# Nanobody variants against a Schekmanbacteria SPOR domain

The target was a SPOR domain-containing protein from Candidatus Schekmanbacteria, and the sequence used may represent a single domain of it.

Target sequence: MKNSYYTVKVAIFTISKFADSQYESLKKKGYDVYIETVGGFGRKKSYTVGVGEFKSKVEAEKIAETIRTMERLKAEVIDIRF

Starting nanobody (VHH) sequence: QVQLVESGGGLVQAGGSLRLSCAASGISSNLAISGWYRQAPGKERELVAGIFKRGGSAYYADSVKGRFTISRDNAKNTVYLQMNSLKPEDTAVYYCAARKGLIDPNPYWGQGTQVTVSS

Predicted starting complex, target first:
């Protein structure tokens, strides 16, 4: 059960335009950035900006620290479990 | 809303093979994670295999490594579990599960398909 993967959560927005702006900024700087949408169908949507998909927690933490210091953004390593 | 429909279960003798399918429908489906769980009578549901859409990496429980293969057909929105060298211990209801996101933990579940492996 312990083949966990990791990603880095950077931000959650309620307005898609703001998530798109952060996505584009990070992508331009070479980050493996993505947006995932949560909610809909009568619930308020939110837009989560995340970075990467890592097999190593150490690698994910290194990227998270880079984002915190170089981009001055929050970054949280998330376990991806099935 | 995403709907998951499993197929391919049945009765098979030990050493045999089965292929399970999980077709996703209901929404234009960009499912970030898909997987197979199983539950035998009196036991907790356990993860058997999973696959990521981004990069296509697969996970397998130790008990099935080398015998089971998960794969994905993105054009058909279908995930497969090829089960070879089946053992009586593999007898269970097999459930397809999927999530739209890597971070959002809320899965969609299928209704299950019975796999029975006789000795």
């Amino acid at each position: 059960m312990k083949n966990s993967y990791y990603t880095v959560k950077v931000a959650i927005f309620t307005i898609s335009k703001f998530a798109d702006s952060q996505y584009e900024s990070l992508k331009k700087k070479g980050y493996d950035v993505y947006i995932e949408t949560v909610g809909g169908f009568g619930r308020k949507k939110s837009y989560t900006v995340g970075v990467g998909e890592f097999k190593s927690k150490v690698e994910a933490e290194k990227i998270a620290e880079t984002i915190r210091t170089m981009e001055r953004l929050k970054a949280e390593v998330i376990d991806i479990r099935f | 809303q995403v709907q998951l429909v499993e197929s391919g279960g049945g009765l098979v003798q030990a050493g045999g093979s089965l292929r399970l399918s999980c077709a996703a429908s209901g929404i234009s489906s960009n499912l970030a994670i898909s997987g197979w769980y199983r539950q035998a009578p009196g036991k907790e549901r356990e993860l058997v295999a999973g696959i990521f859409k981004r990069g296509g990496s697969a996970y397998y429980a130790d008990s099935v490594k080398g015998r089971f293969t998960i794969s994905r057909d993105n054009a058909k929105n279908t995930v497969y579990l090829q089960m070879n060298s089946l053992k009586p211990e593999d007898t269970a209801v097999y459930y397809c599960a999927a999530r739209k996101g890597l971070i959002d933990p809320n899965p969609y579940w299928g209704q299950g398909t019975q796999v029975t492996v006789s000795s």

The site on the target combined strand residues, including Thr7, Lys9, Tyr34 and Glu36, with the loop residues Tyr5, Asp32 and Glu53 and the end of the chain, Ile80 to Phe82. Residues are numbered sequentially along each chain, without an antibody numbering scheme. All structures and effects on binding were computed, and none was checked by experiment. Each variant made one swap in the working design, meaning the best binder up to that point.

## CDR1 and CDR2

The first variant put leucine in place of Ile27, a binder CDR1 residue with no lasting contact with the target. Under this swap, the predicted affinity hardly moved, and the starting sequence remained the working design. Leu27 found no steady partner either, although binder Leu47 picked up a contact with target Asn3.

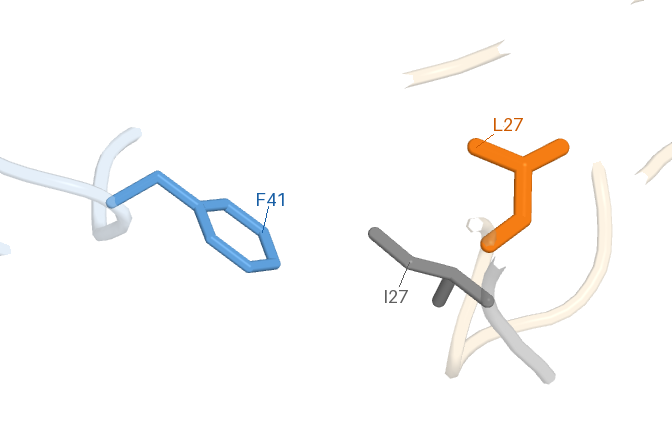
Leucine (orange) in place of binder Ile27 (gray), with target Phe41 in blue. Throughout, dashed lines are the polar contacts of just the one model drawn; the text goes by what most predictions agree on, which may be fewer bonds.

Glycine was tried in place of Ser57 in CDR2, where the serine had no consistent target partner. The modelled grip neither tightened nor loosened appreciably, so serine stayed. Gly57 only grazed target Tyr5, and the serine hydroxyl seemed to have been contributing little.

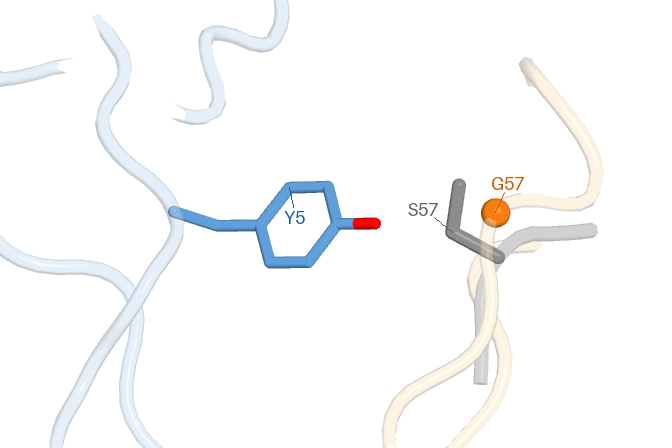
Glycine in place of binder Ser57, with target Tyr5.

Leucine went in place of Phe52, a CDR2 residue that lay against target Tyr5, Glu53, Ile80 and Phe82. Following this swap, the binder was predicted to bind more strongly, and the variant became the working design. Leu52 kept the same partners, while a backbone hydrogen bond from binder Asp104 to target Glu36 disappeared. The contacts alone did not explain the gain, but a smaller, flexible hydrophobic side chain may have fitted among the target's rings more easily than another ring.

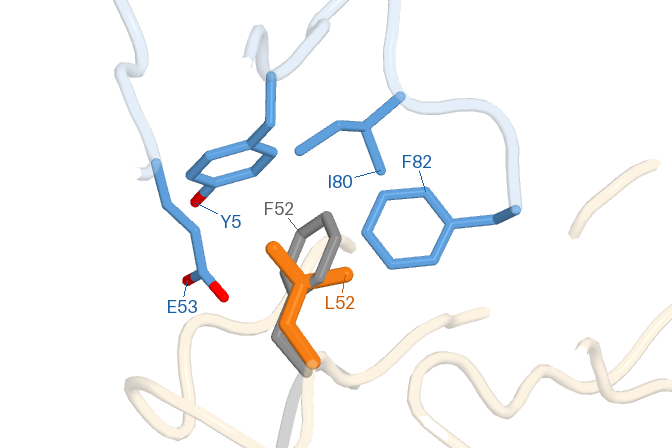
Leucine in place of binder Phe52, with target Tyr5, Glu53, Ile80 and Phe82.

## CDR3 and CDR1

In CDR3, lysine was put in place of Arg99, which rested on target Arg81 and hydrogen-bonded to its backbone. Relative to the working design, the swap did little to the computed association and was not kept. Lys99 preserved the hydrogen bond but not the packing, and binder Leu102 lost touch with target Glu53. Either long, positively charged donor apparently served this stretch of target backbone.

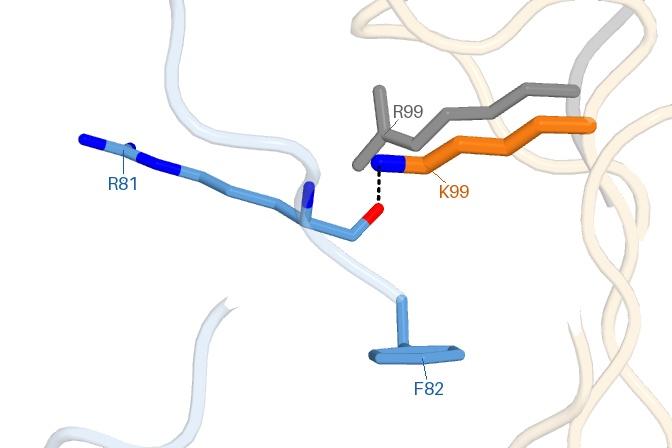
Lysine in place of binder Arg99, with target Arg81 and Phe82.

The next variant carried aspartate in place of Ser28, a CDR1 residue that did not steadily touch the target. Predicted affinity stayed about level, and the serine was retained. Asp28 also lacked a partner, so its negative charge probably had little to attract or repel across the interface.

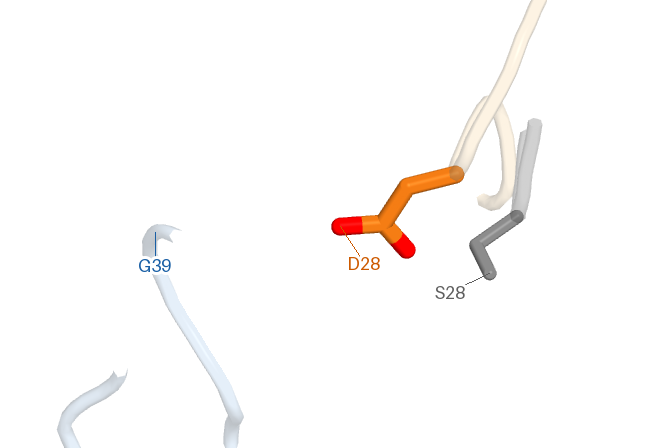
Aspartate in place of binder Ser28, with target Gly39.

Further along CDR1, proline went in place of Leu31, which likewise had no stable contact. The modelled grip of this variant was much the same, and the working design kept its leucine. Pro31 did not engage the target, and a contact that binder Ile27 made with target Phe41 in the working design was lost. Proline restricts the backbone, but any reshaping of this loop seemed to matter little.

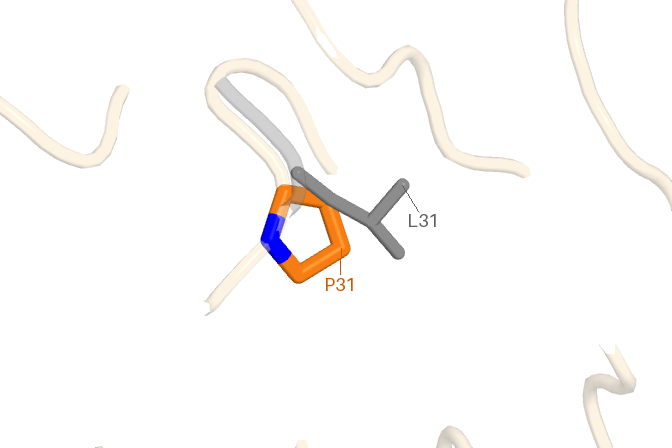
Proline in place of binder Leu31, with no target residue near enough to show.

Valine was then tried in place of binder Ile27, which now leaned on target Phe41. After the swap, the binder was expected to bind about as strongly as before, and isoleucine stayed. Valine, shorter by one carbon, had no lasting contact with the target, which suggested that the touch on Phe41 was dispensable.

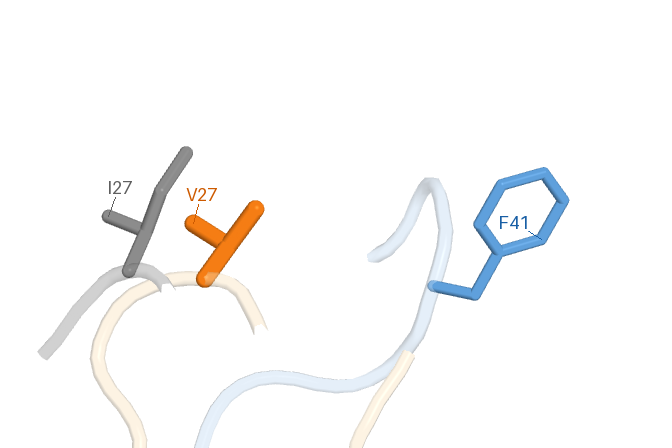
Valine in place of binder Ile27, with target Phe41.

Histidine was put in place of Leu102 in CDR3. The leucine sat against target Tyr34, Glu53 and Ile80 and used its backbone to hydrogen-bond to target Glu36. Compared with the working design, the swap weakened the predicted association and was dropped.

His102 kept all those contacts, packed against target Glu36 as well, and added hydrogen bonds to both glutamates. Elsewhere, binder Leu47 reached target Asn3 and binder Ile27 left target Phe41. The new bonds may not have repaid the cost of stripping water from polar groups, and leucine probably suited the nonpolar surfaces of target Tyr34 and Ile80 better.

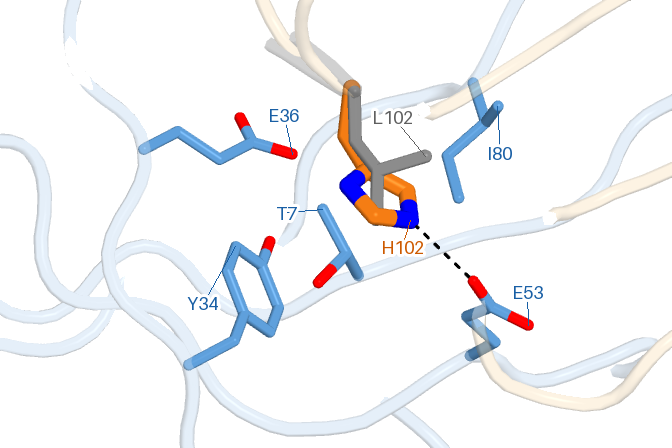
Histidine in place of binder Leu102, with target Thr7, Tyr34, Glu36, Glu53 and Ile80.

Back in CDR1, threonine went in place of Ile33, which touched target Ile80 and Phe82. With this swap the computed affinity barely shifted, so Ile33 remained. Thr33 still met target Phe82, gave up Ile80 and formed a hydrogen bond to the backbone of target Arg81. Threonine branches much as isoleucine does, and its new bond may have roughly offset the lost packing.

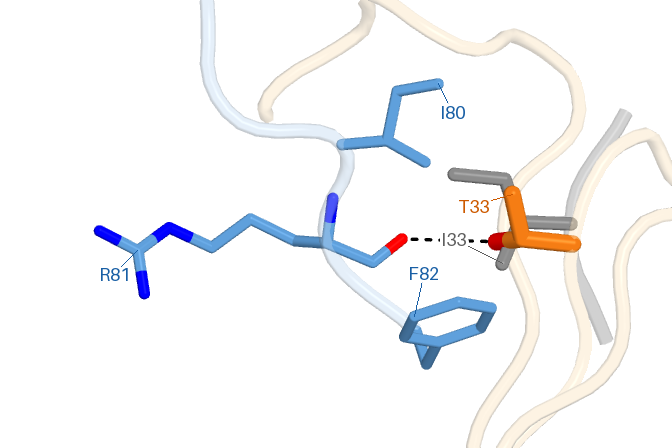
Threonine in place of binder Ile33, with target Ile80, Arg81 and Phe82.

The neighbouring swap was glycine in place of binder Ser34, which only brushed target Phe82. The predicted grip was neither clearly tighter nor looser, and the swap was set aside. Gly34 made the same faint contact, while binder Ile27 came away from target Phe41. The serine side chain appeared to add little to the interface.

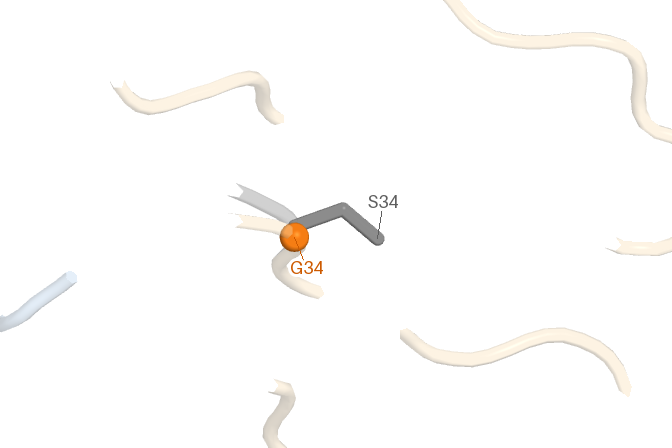
Glycine in place of binder Ser34, with no target residue within drawing range.

## CDR2 beside target Glu53 and Phe82

Glutamine was tried in place of binder Leu52, which nestled among target Tyr5, Glu53, Ile80 and Phe82. Following the swap, the binder was predicted to bind more weakly, and leucine was kept. Gln52 held on to target Tyr5 and Phe82 but not Glu53 or Ile80, and binder Tyr59 lost its contact with target Asn3. A polar amide was probably a poor match for this largely hydrophobic patch.

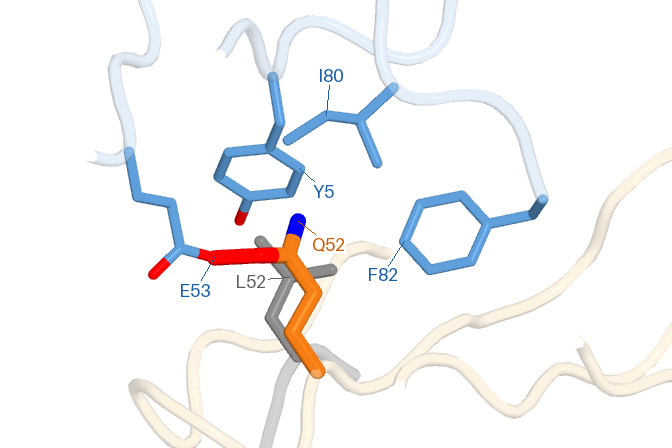
Glutamine in place of binder Leu52, with target Tyr5, Glu53, Ile80 and Phe82.

Methionine went in place of binder Arg54, which formed salt bridges with target Asp32 and Glu53 and lay against target Tyr34. Relative to the working design, this weakened the modelled association, so arginine stayed. Met54 merely packed against target Glu53. Binder Leu52 lost target Ile80 and binder Ile27 lost target Phe41, although the backbone bond from binder Asp104 to target Glu36 returned. Methionine is long but uncharged, so the missing salt bridges were the likeliest cause.

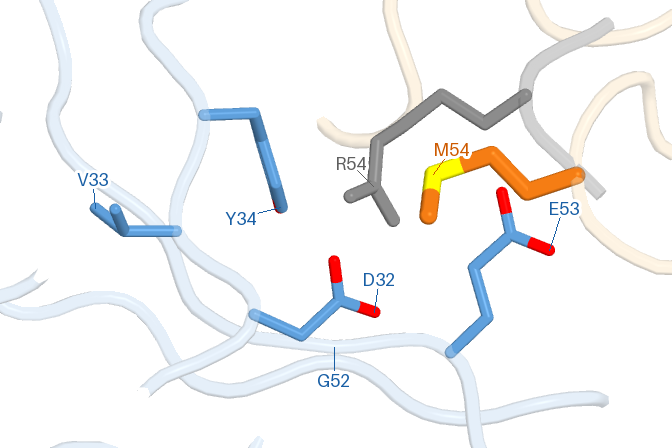
Methionine in place of binder Arg54, with target Asp32, Val33, Tyr34, Gly52 and Glu53.

Another variant had glutamine in place of binder Gly50, which lay just within reach of target Phe82. Under this swap, predicted affinity moved downward, and glycine was retained. Gln50 made only glancing contacts with target Tyr5, Arg81 and Phe82. Target Phe82 changed partners, leaving binder Leu47, Leu52 and Tyr59 for binder Ala97, Arg99 and Pro107. Glycine probably left room for the target's ring, which the larger side chain pushed into a less favorable position.

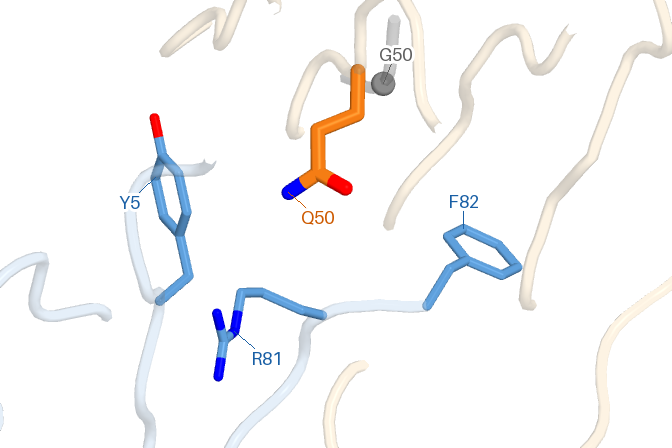
Glutamine in place of binder Gly50, with target Tyr5, Arg81 and Phe82.

Valine was put in place of binder Ile51, another residue in marginal contact with target Phe82. The computed grip was essentially unchanged, and the swap was not carried forward. Val51 touched the ring just as lightly, so trimming one carbon presumably left the binding surface much as it was.

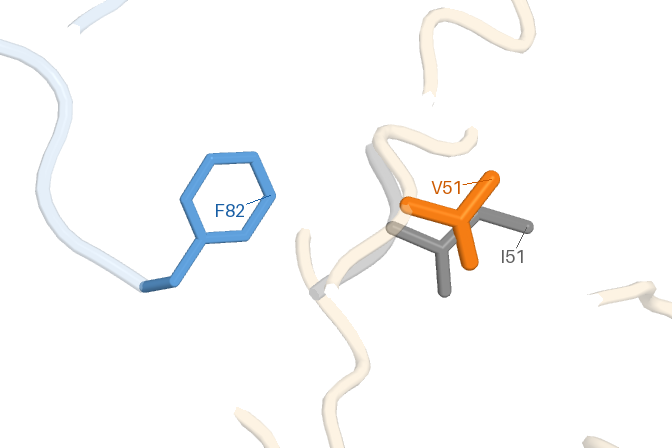
Valine in place of binder Ile51, with target Phe82.

Serine went in place of binder Gly55, which skimmed target Glu53. Following this swap, the binder was predicted to bind more strongly, and the variant, still carrying Leu52, became the working design. Ser55 formed a hydrogen bond to target Glu53. The gain plausibly came from placing a small donor beside the carboxylate without displacing other contacts.

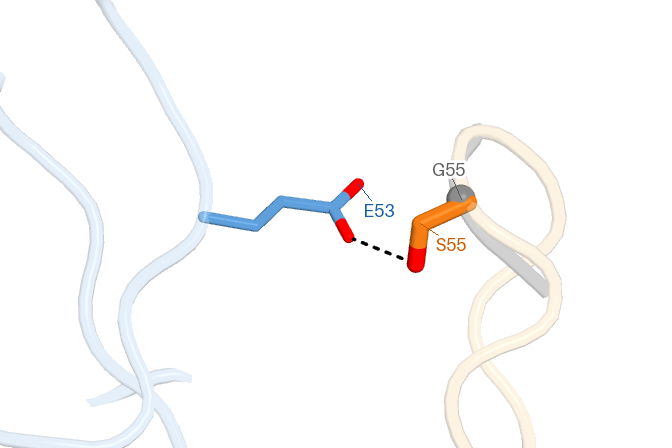
Serine in place of binder Gly55, with target Glu53.

## Around the end of the target chain

Lysine in place of binder Arg99 was tried on this new background, where the arginine packed against target Arg81 and hydrogen-bonded to the backbones of target Arg81 and Phe82. Against the working design, the swap left the predicted association about the same, and arginine remained. Lys99 kept only the bond to the Arg81 backbone, suggesting that arginine's additional contacts were worth little.

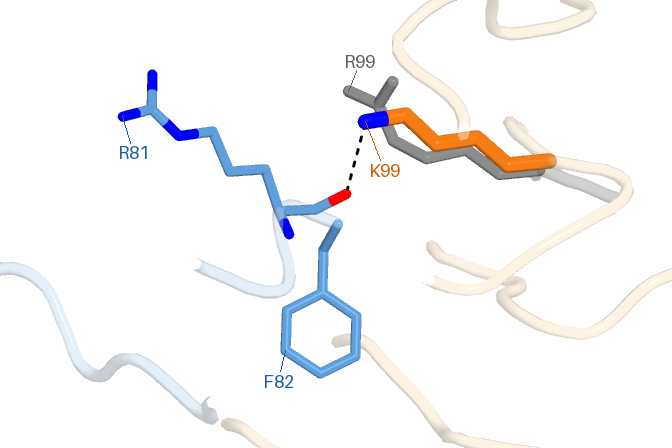
Lysine in place of binder Arg99, with target Arg81 and Phe82.

Asparagine was put in place of binder Leu52, whose target partners were still Tyr5, Glu53, Ile80 and Phe82. Under this swap, predicted affinity fell sharply, and leucine stayed. Asn52 exchanged all that packing for a hydrogen bond to target Tyr5. Binder Ile33 also lost its packing with target Ile80, binder Tyr37 its packing with target Phe82, and binder Arg54 its salt bridge to target Glu53, which gained a hydrogen bond from binder Ser57. Asparagine is close to leucine in size, so polarity was the likely problem, as with glutamine.

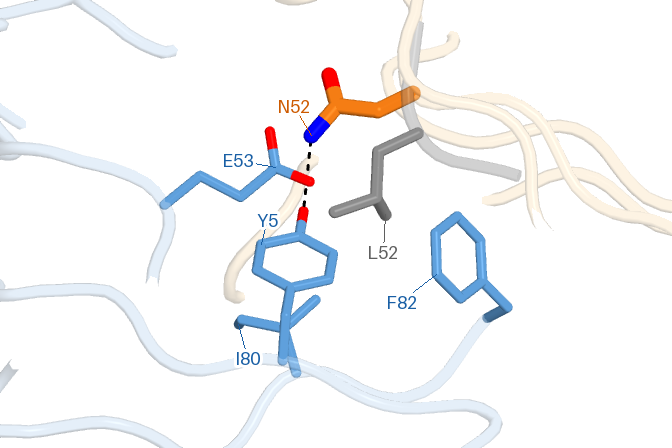
Asparagine in place of binder Leu52, with target Tyr5, Glu53, Ile80 and Phe82.

## The whole interface

The best design carried leucine in place of Phe52 and serine in place of Gly55, both in CDR2. It was predicted to bind far better than the starting nanobody, although its interface was modelled with only moderate confidence.

Final sequence: QVQLVESGGGLVQAGGSLRLSCAASGISSNLAISGWYRQAPGKERELVAGILKRSGSAYYADSVKGRFTISRDNAKNTVYLQMNSLKPEDTAVYYCAARKGLIDPNPYWGQGTQVTVSS

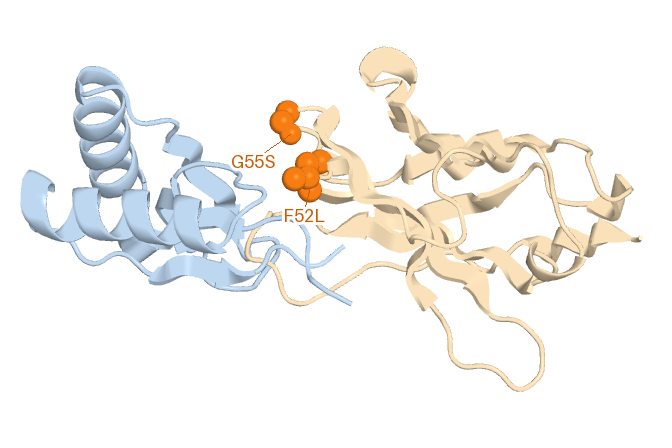
The final complex, with the target in pale blue, the binder in pale orange, and binder Leu52 and Ser55 as orange spheres.

The predictions favored a binder that gave target Ile80 and Phe82 a hydrophobic seat, formed here by binder Ile33, Tyr37, Leu47, Leu52, Tyr59 and Leu102. Leucine was the best of the residues tried at binder positions 52 and 102, and glycine at position 50 appeared to leave space for the target's terminal ring. Beside this seat, target Asp32 and Glu53 were best served by a positive charge at binder position 54 and a small hydrogen-bond donor at 55. Binder position 99 accepted arginine or lysine, and position 33 isoleucine or threonine. The backbones of binder Leu102 and Ile103 also bonded to target Glu36, though no variant isolated the value of those bonds.

The predictions disfavored polar amides at binder position 52, a bulky residue such as glutamine at 50, loss of the charge at 54, and histidine at 102, even with its extra hydrogen bonds. Swaps at the loosely engaged CDR1 positions made little difference. Overall, the models favored adding a hydrogen bond where the hydrophobic packing and salt bridges stayed intact.